# Substitutions in a minibinder against a bacterial 3-hydroxyacyl-ACP dehydratase

A phenylalanine on a loop of the target, a bacterial 3-hydroxyacyl-ACP dehydratase, meets both helices of a 63-residue minibinder. All structures and binding outcomes here are computed, not measured, and may be mistaken.

Target sequence: MSILIEEVSLAAVTNVTIDEKGRHSRTFRFPAGFVGFGGHFPDQAILPGVVQLVAAQNVAQNGPAADKVLKRVENAKFLLRIGPKEDVCVSCRFSQKGNETVAETRVECNRGVAALFNLVYSTGSEES

Starting binder: MNMKNLLKIFLKMAKDMDKEEMSEEDYYLQLEFLVGAGALKAEEEDVEDVIEEFREWLEKILN

Backbone model:
Amino acid sequence: MSILIEEVSLAAVTNVTIDEKGRHSRTFRFPAGFVGFGGHFPDQAILPGVVQLVAAQNVAQNGPAADKVLKRVENAKFLLRIGPKEDVCVSCRFSQKGNETVAETRVECNRGVAALFNLVYSTGSEES
Amino acid sequence: MNMKNLLKIFLKMAKDMDKEEMSEEDYYLQLEFLVGAGALKAEEEDVEDVIEEFREWLEKILN
């Protein structure tokens, strides 16, 4: 498992919770020393978009996308900067499009929606 | 899924973002945001290739 994937999991401050409509969510808080803040913005740390993708994968893998393979990300928008020590709520709403499971993802901070994107999953190799 | 495959998916997502609907300042910030220090600090050997591809792509679109 990559260090980034492991460090994102360690930044979770809640378990994944599931509401009455099946929305999965988890809150993360990235400390100032988080591996993802190194180097790029020395006087202004900004949570990278790739880290937000890893967090969303973390949430989705505990739900209907378990045992499925991430194939692509669609309709990405990054709207607000997220800094260290902010509570970051990542949530996924799941739907099916043919053979594909779509995790409609929202990344929120106390200032509103910071990112929106869709994770698209399918089954792995057909021979598996 | 290993981190290299996640970064390839991330790179494709970044290439598909429509820069013409953003201000130039927001577009530049989104590109720096997408490069992400975390991806560069990951210790898997294979991620370096994907990061270099992303940097090369960035160079092309900023010219």

That phenylalanine is target F78, touched by binder M13, Q30, F33 and L34. From helix 1 of the binder, M3 rests on target S2, L4, I5 and V54, I9 on target L70 through V73, and F10 on target G49, V50 and L53. In helix 2, F33 makes a backbone hydrogen bond with target G49.

Every substitution is in the binder. Each mutant is built on and compared with the reference, the best design so far.

## A37S

Introduced into the starting design, A37S produces a predicted gain in binding. Neither side chain holds a steady target contact at this helix 2 position, so local contacts do not explain the gain. The binder shifts: L6 reaches target V54, M17 meets target F78 and E21 pairs with target K77, while F33 leaves F78. This mutant becomes the reference.

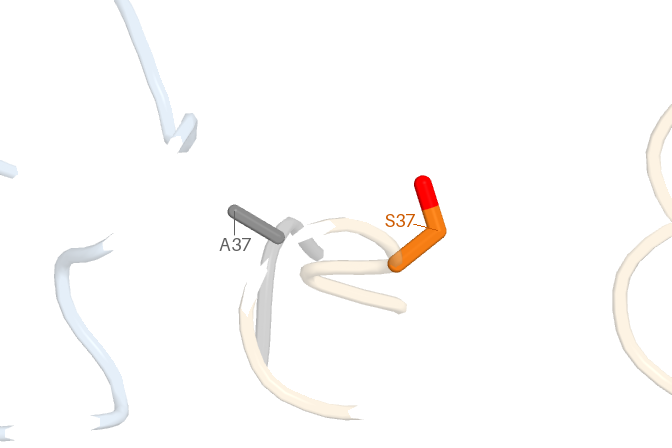
A37S, with the old binder laid onto the new pose, the old side chain gray and the new one orange; no target residue, otherwise blue, is near enough to draw. Only one of the repeated predictions is pictured each time, with dashes for its possible hydrogen bonds; the text counts only contacts that most of the models share.

## M3D + N5Q

Of the reference and M3D + N5Q, the better predicted binder is the reference. In helix 1, D3 hydrogen-bonds to target S2 but gives up the methionine's contacts with target L4, I5 and V54, and the binder moves. Position 5 has no steady contact either way. A carboxylate probably suits this hydrophobic patch poorly, though the two substitutions are not separated.

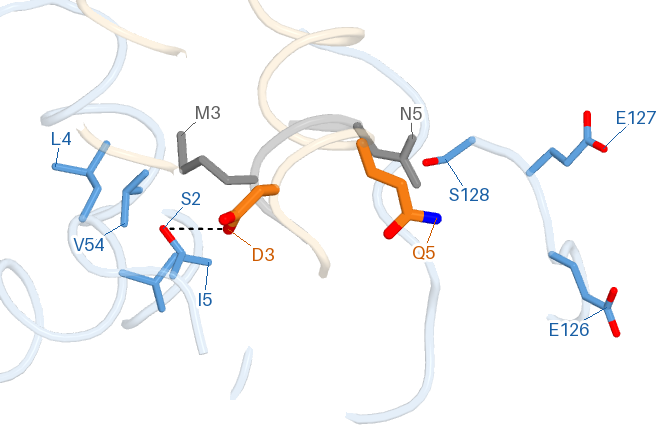
M3D + N5Q near target S2, L4, I5 and V54.

## M3S + I9Y

For M3S + I9Y, the predicted verdict is a large loss. The mutant cannot be placed reliably on the target. Serine may be too short for the patch M3 covers, and tyrosine too bulky where I9 lies along target L70 through V73. Either could be responsible.

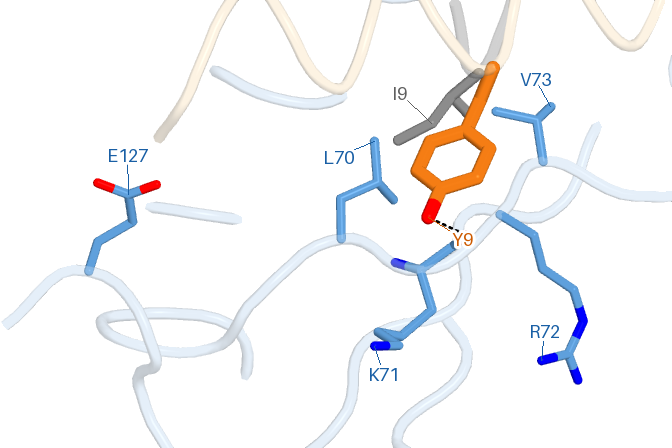
I9Y beside target L70, K71, R72 and V73.

## M3Y + L6V

Following M3Y + L6V, predicted binding is sharply reduced, and no dependable binding arrangement emerges. In the reference, M3 and L6 share target V54, and L6 also touches target L53. A rigid ring beside a shorter, β-branched residue may fit this surface badly, even though both are largely hydrophobic.

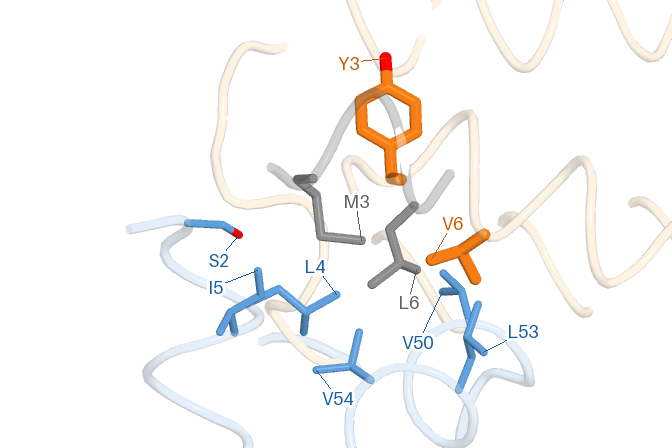
M3Y + L6V laid onto the earlier pose, near target L4, I5, L53 and V54.

## D26E + G36L

The outcome of D26E + G36L is a large predicted gain. Both lie in helix 2. Where glycine only grazes target H40 and P48, L36 packs against both and adds target I46. E26 just reaches target K77, whereas D26 has no steady partner.

The binder also shifts, bringing L29 onto target L79 and Q30 onto K77, and breaking the salt bridge between binder E21 and K77. Leucine plausibly helps by covering nonpolar surface and favoring a helix more than glycine does, but its share is not isolated. Both substitutions enter the reference.

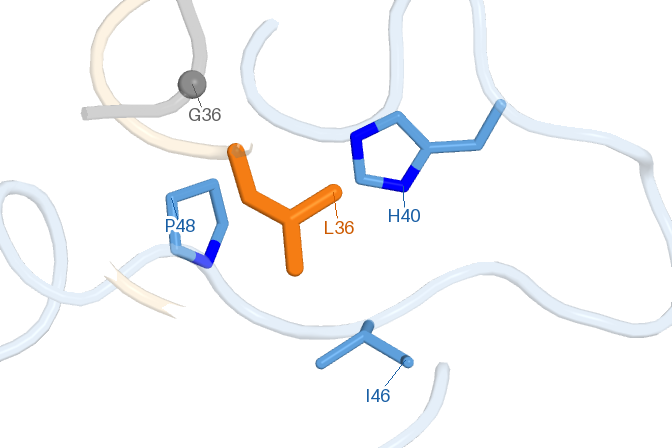
G36L against target H40, I46 and P48.

## L6S + Q30E

Introduced into the reference, L6S + Q30E produces a large predicted loss, with no trustworthy model of the complex. L6 now lies on target I5, L53 and Q57, which serine could hardly cover. Q30 rests on target K77 and F78 and hydrogen-bonds to the F78 backbone. If that bond needs an amide donor, glutamate cannot supply it.

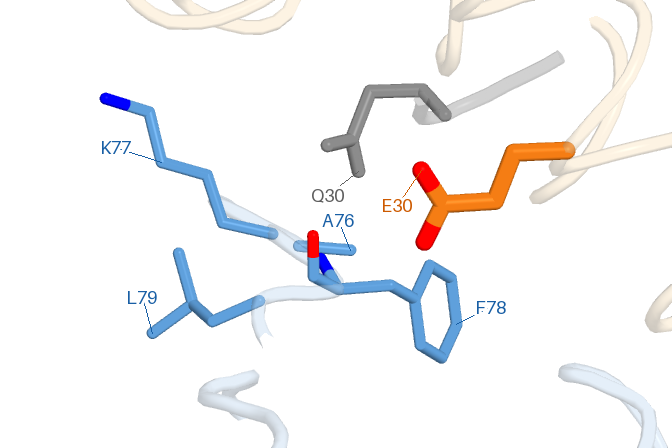
Q30E laid onto the earlier pose, beside target A76, K77, F78 and L79.

## M3S + E26H

Between the reference and M3S + E26H, the prediction strongly favors the reference. S3 hydrogen-bonds to target S2 and still touches target L4, but loses I5 and V54. H26 lacks even the glutamate's light contact with target K77, and the binder shifts. As with D3, a polar bond seems poor compensation for lost packing, although E26H may contribute.

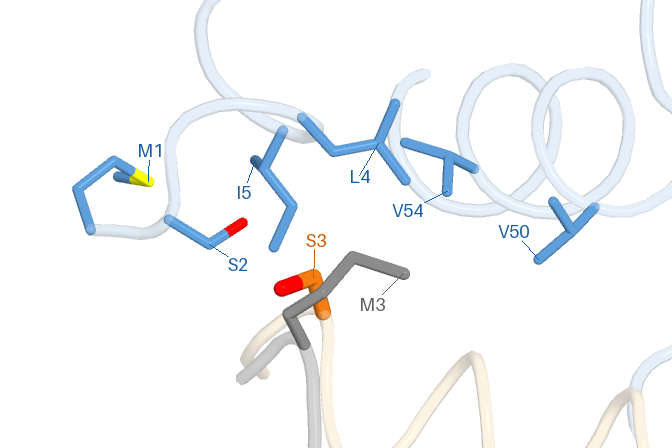
M3S near target S2, L4, I5 and V54.

## L11I + F33H

The predicted verdict on L11I + F33H is a large gain. H33 keeps the backbone bond to target G49 and the packing on G49 and F78. It gives up contact with target R81 but adds a hydrogen bond to the backbone of target L80, while binder L29 gains F78 and R81.

Histidine offers a flat ring with polar nitrogens, which appears to suit a spot lined by both an aromatic ring and backbone groups. Position 11, in helix 1, has no steady target contact before or after, so F33H is the likelier cause, though it is not tested alone. Both are carried forward.

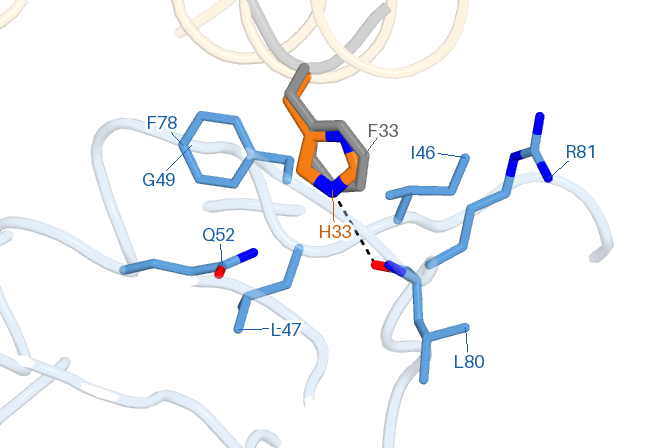
F33H among target G49, F78, L80 and R81.

## M3L

Following M3L, modelled binding is reduced. Leucine retains only target S2, losing L4, I5 and V54, and new hydrogen bonds from binder E43 to the backbone of target I3 and L4 do not make up for it. This lone substitution suggests that hydrophobicity is not enough here, and that methionine's flexible, unbranched reach matters.

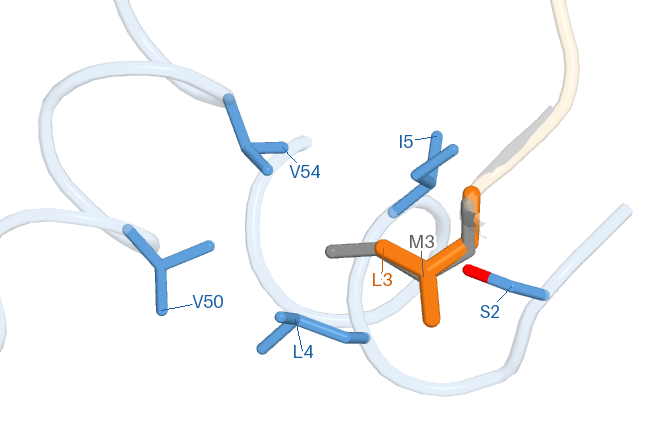
M3L near target S2, L4, I5 and V54.

## H33W

The outcome of H33W is a large loss of predicted binding. Tryptophan touches only target V50. The bonds to target G49 and L80 and the packing on F78 disappear as the binder shifts. The double ring is probably too large for a space that accepts phenylalanine or histidine.

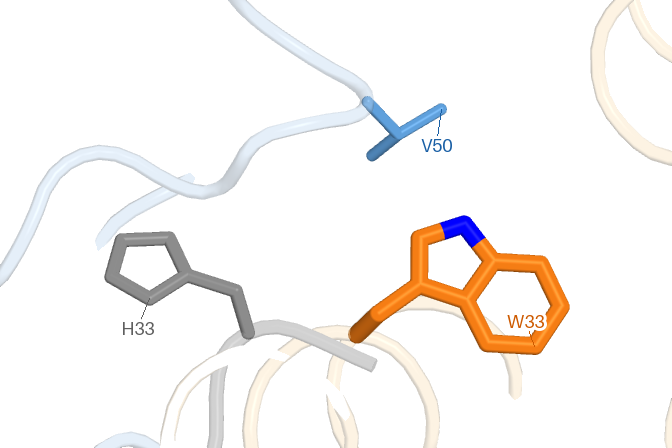
H33W near target V50, with the old binder laid onto the new pose.

## E26Y

Placed in the reference, E26Y produces a steep drop in predicted binding. In the current reference, E26 forms a salt bridge with target K77. Tyrosine trades this for packing on target F78, and in the shifted complex binder L29 loses target F78 and L79, while Q30 loses K77. The charge pair may help hold helix 2 in register along this loop.

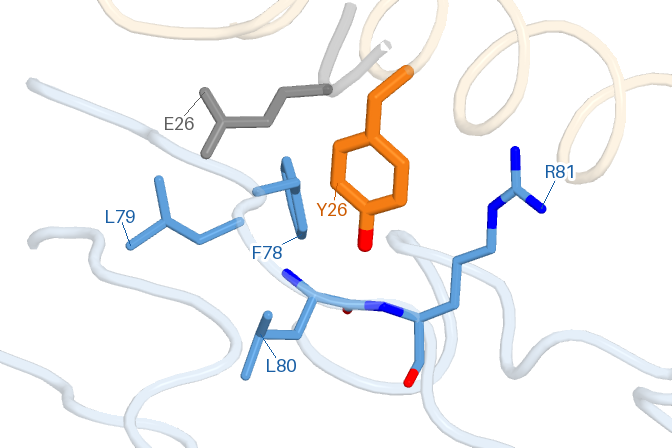
E26Y near target F78, L79, L80 and R81, with the old binder laid onto the new pose.

## I9Y + H33L

Of the reference and I9Y + H33L, the reference is by far the better predicted binder. The mutant finds no reliable placement. Leucine has no side-chain group to bond with the backbone of target L80, and tyrosine may again crowd the stretch from target L70 to V73. Neither substitution is tested alone.

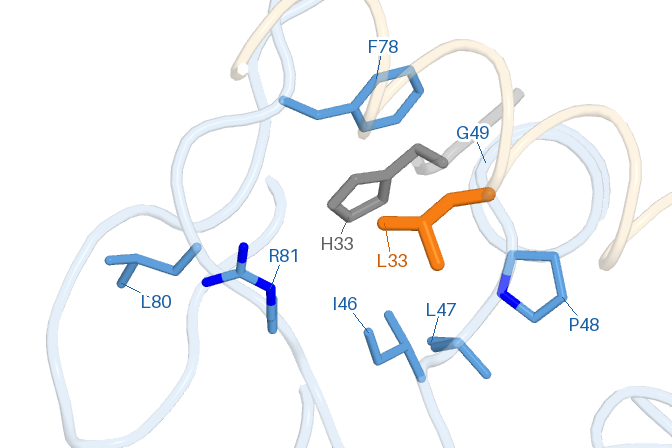
H33L laid onto the earlier pose, among target G49, F78, L80 and R81.

## S37R

For S37R, the computed verdict is a large loss. In the current reference, S37 hydrogen-bonds to the backbone of target G49 and V50 and packs on V50, contacts it lacked when first introduced. Arginine loses them all and lies against target H40. A small hydroxyl can probably tuck against this start of a target helix where a long, charged chain cannot.

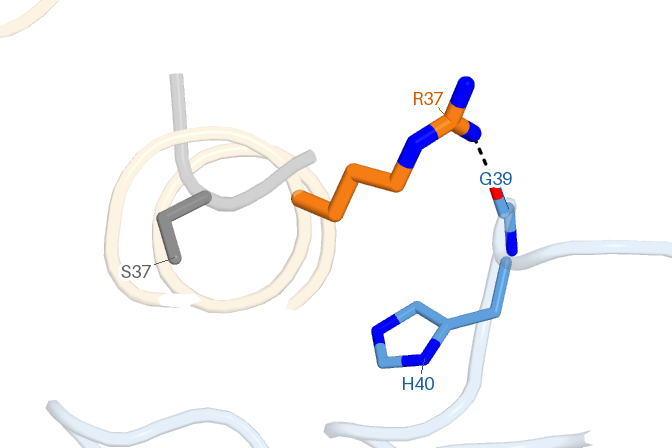
S37R near target G39 and H40, with the old binder laid onto the new pose.

## L36F

Following L36F, predicted binding falls sharply. Phenylalanine leaves target H40, I46 and P48 and touches V50 instead, while binder E32 loses its packing on target R81. Given the earlier glycine, the site seems to reward a medium aliphatic side chain, with size alone bringing no benefit.

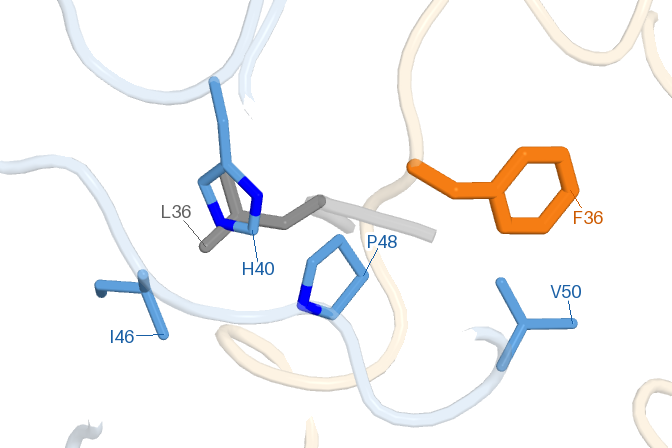
L36F with target H40, I46, P48 and V50.

## H33Q + L36G

The outcome of H33Q + L36G is a large predicted loss. Binder G36 has no steady contact. As the binder moves, Q33 leaves target G49, F78 and L80 for target G36 and F37, bonding to the backbone of the former. Removing both the ring and the leucine probably leaves helix 2 too little to seat it.

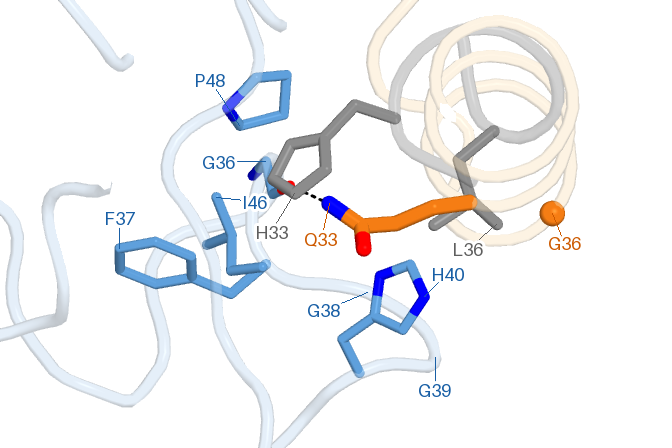
H33Q + L36G near target G36, F37, H40, I46 and P48, with the old binder laid onto the new pose.

## F10Y + E32Q

Added to the reference, F10Y + E32Q produces a large loss in modelled binding. Y10 keeps target G49, V50 and L53 and adds a bond to the V50 backbone. Q32 hydrogen-bonds to target R81 and H40, but loses the salt bridge with R81 and the packing on target I46. Binder L36 also loses H40. The missing charge or a hydroxyl in a nonpolar spot could each outweigh the added bonds.

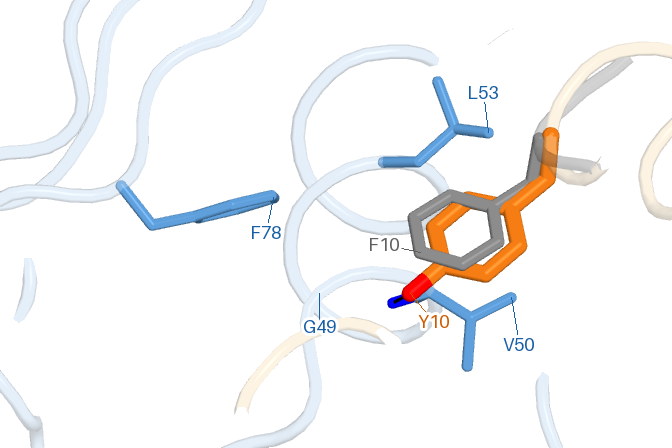
F10Y against target G49, V50, L53 and F78.

## L29K + L36F

Between the reference and L29K + L36F, the reference is predicted to bind much better. Neither new residue holds a steady contact, and the binder shifts. L29 normally covers target F78, L79 and R81, where lysine might be repelled by the arginine. L36F is already costly alone, so the effect of L29K remains uncertain.

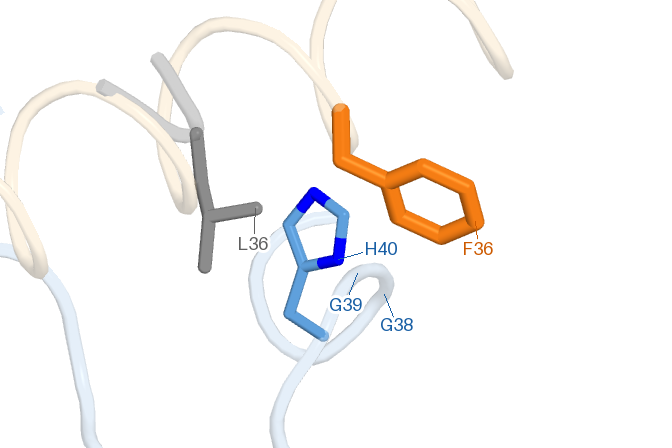
L36F near target G38, G39 and H40, with the old binder laid onto the new pose.

## Y28E + Q30N

The predicted verdict on Y28E + Q30N is neutral. N30 preserves the packing on target K77 and F78 and the bond to the F78 backbone, so a shorter amide appears adequate. E28 loses only the tyrosine's faint contact with target R81, and binder H33 loses its packing on target G49. The reference is unchanged.

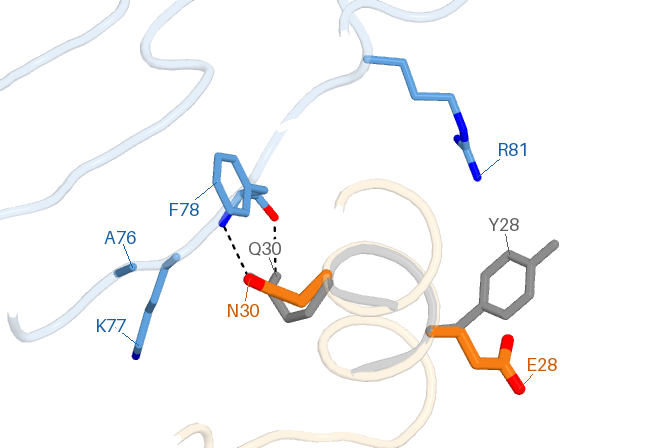
Y28E + Q30N near target A76, K77, F78 and R81.

## S37D

Following S37D, expected binding is greatly reduced. Aspartate loses the serine's bonds to target G49 and V50 and only brushes target G38 and H40. With both charges faring poorly and alanine tolerated, position 37 seems to need a small, neutral residue.

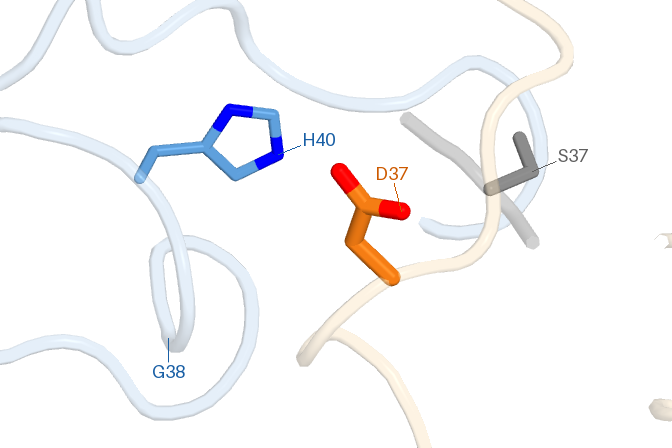
S37D near target G38 and H40, with the old binder laid onto the new pose.

## The overall best design

The best design carries L11I + D26E + F33H + G36L + S37 in place of A37. It is predicted to bind far better than the starting binder, and its interface is modelled with confidence.

Final binder: MNMKNLLKIFIKMAKDMDKEEMSEEEYYLQLEHLVLSGALKAEEEDVEDVIEEFREWLEKILN

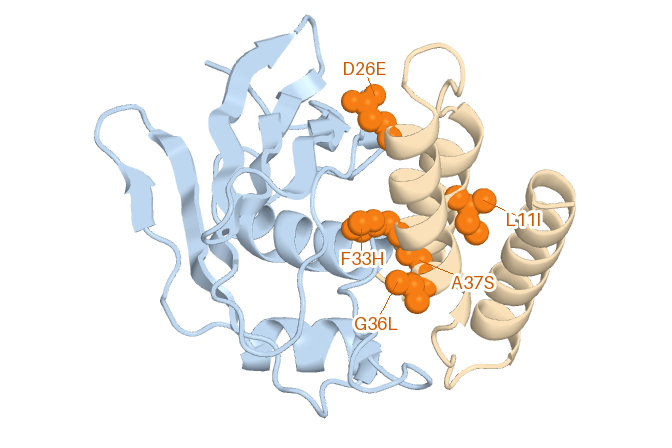
The whole final complex, with the target pale blue, the binder pale orange and the side chains that differ from the start as orange spheres.

## What this target wants

On binder helix 1, the predictions favor hydrophobic side chains of particular shapes. Methionine at position 3 spans target L4, I5 and V54, and even leucine falls short. L6, I9 and F10 continue the strip over target I5, the L70 to V73 stretch, and V50 and L53, though they are only tested in paired substitutions.

On binder helix 2, they favor histidine at 33, resting on target F78 and bonding to the G49 and L80 backbone. Beside it belong leucine at 36, against target H40, I46 and P48, and serine at 37, against the target G49 and V50 backbone. Leucine at 29 and an amide at 30 hold the F78 loop, while glutamates at 26 and 32 pair with target K77 and R81. The evidence for 29, 30 and 32 also comes from pairs.

The predictions argue against larger rings at 33 or 36, a charge at 37, tyrosine in place of the salt bridge at 26, and trading hydrophobic packing at 3 for a hydrogen bond.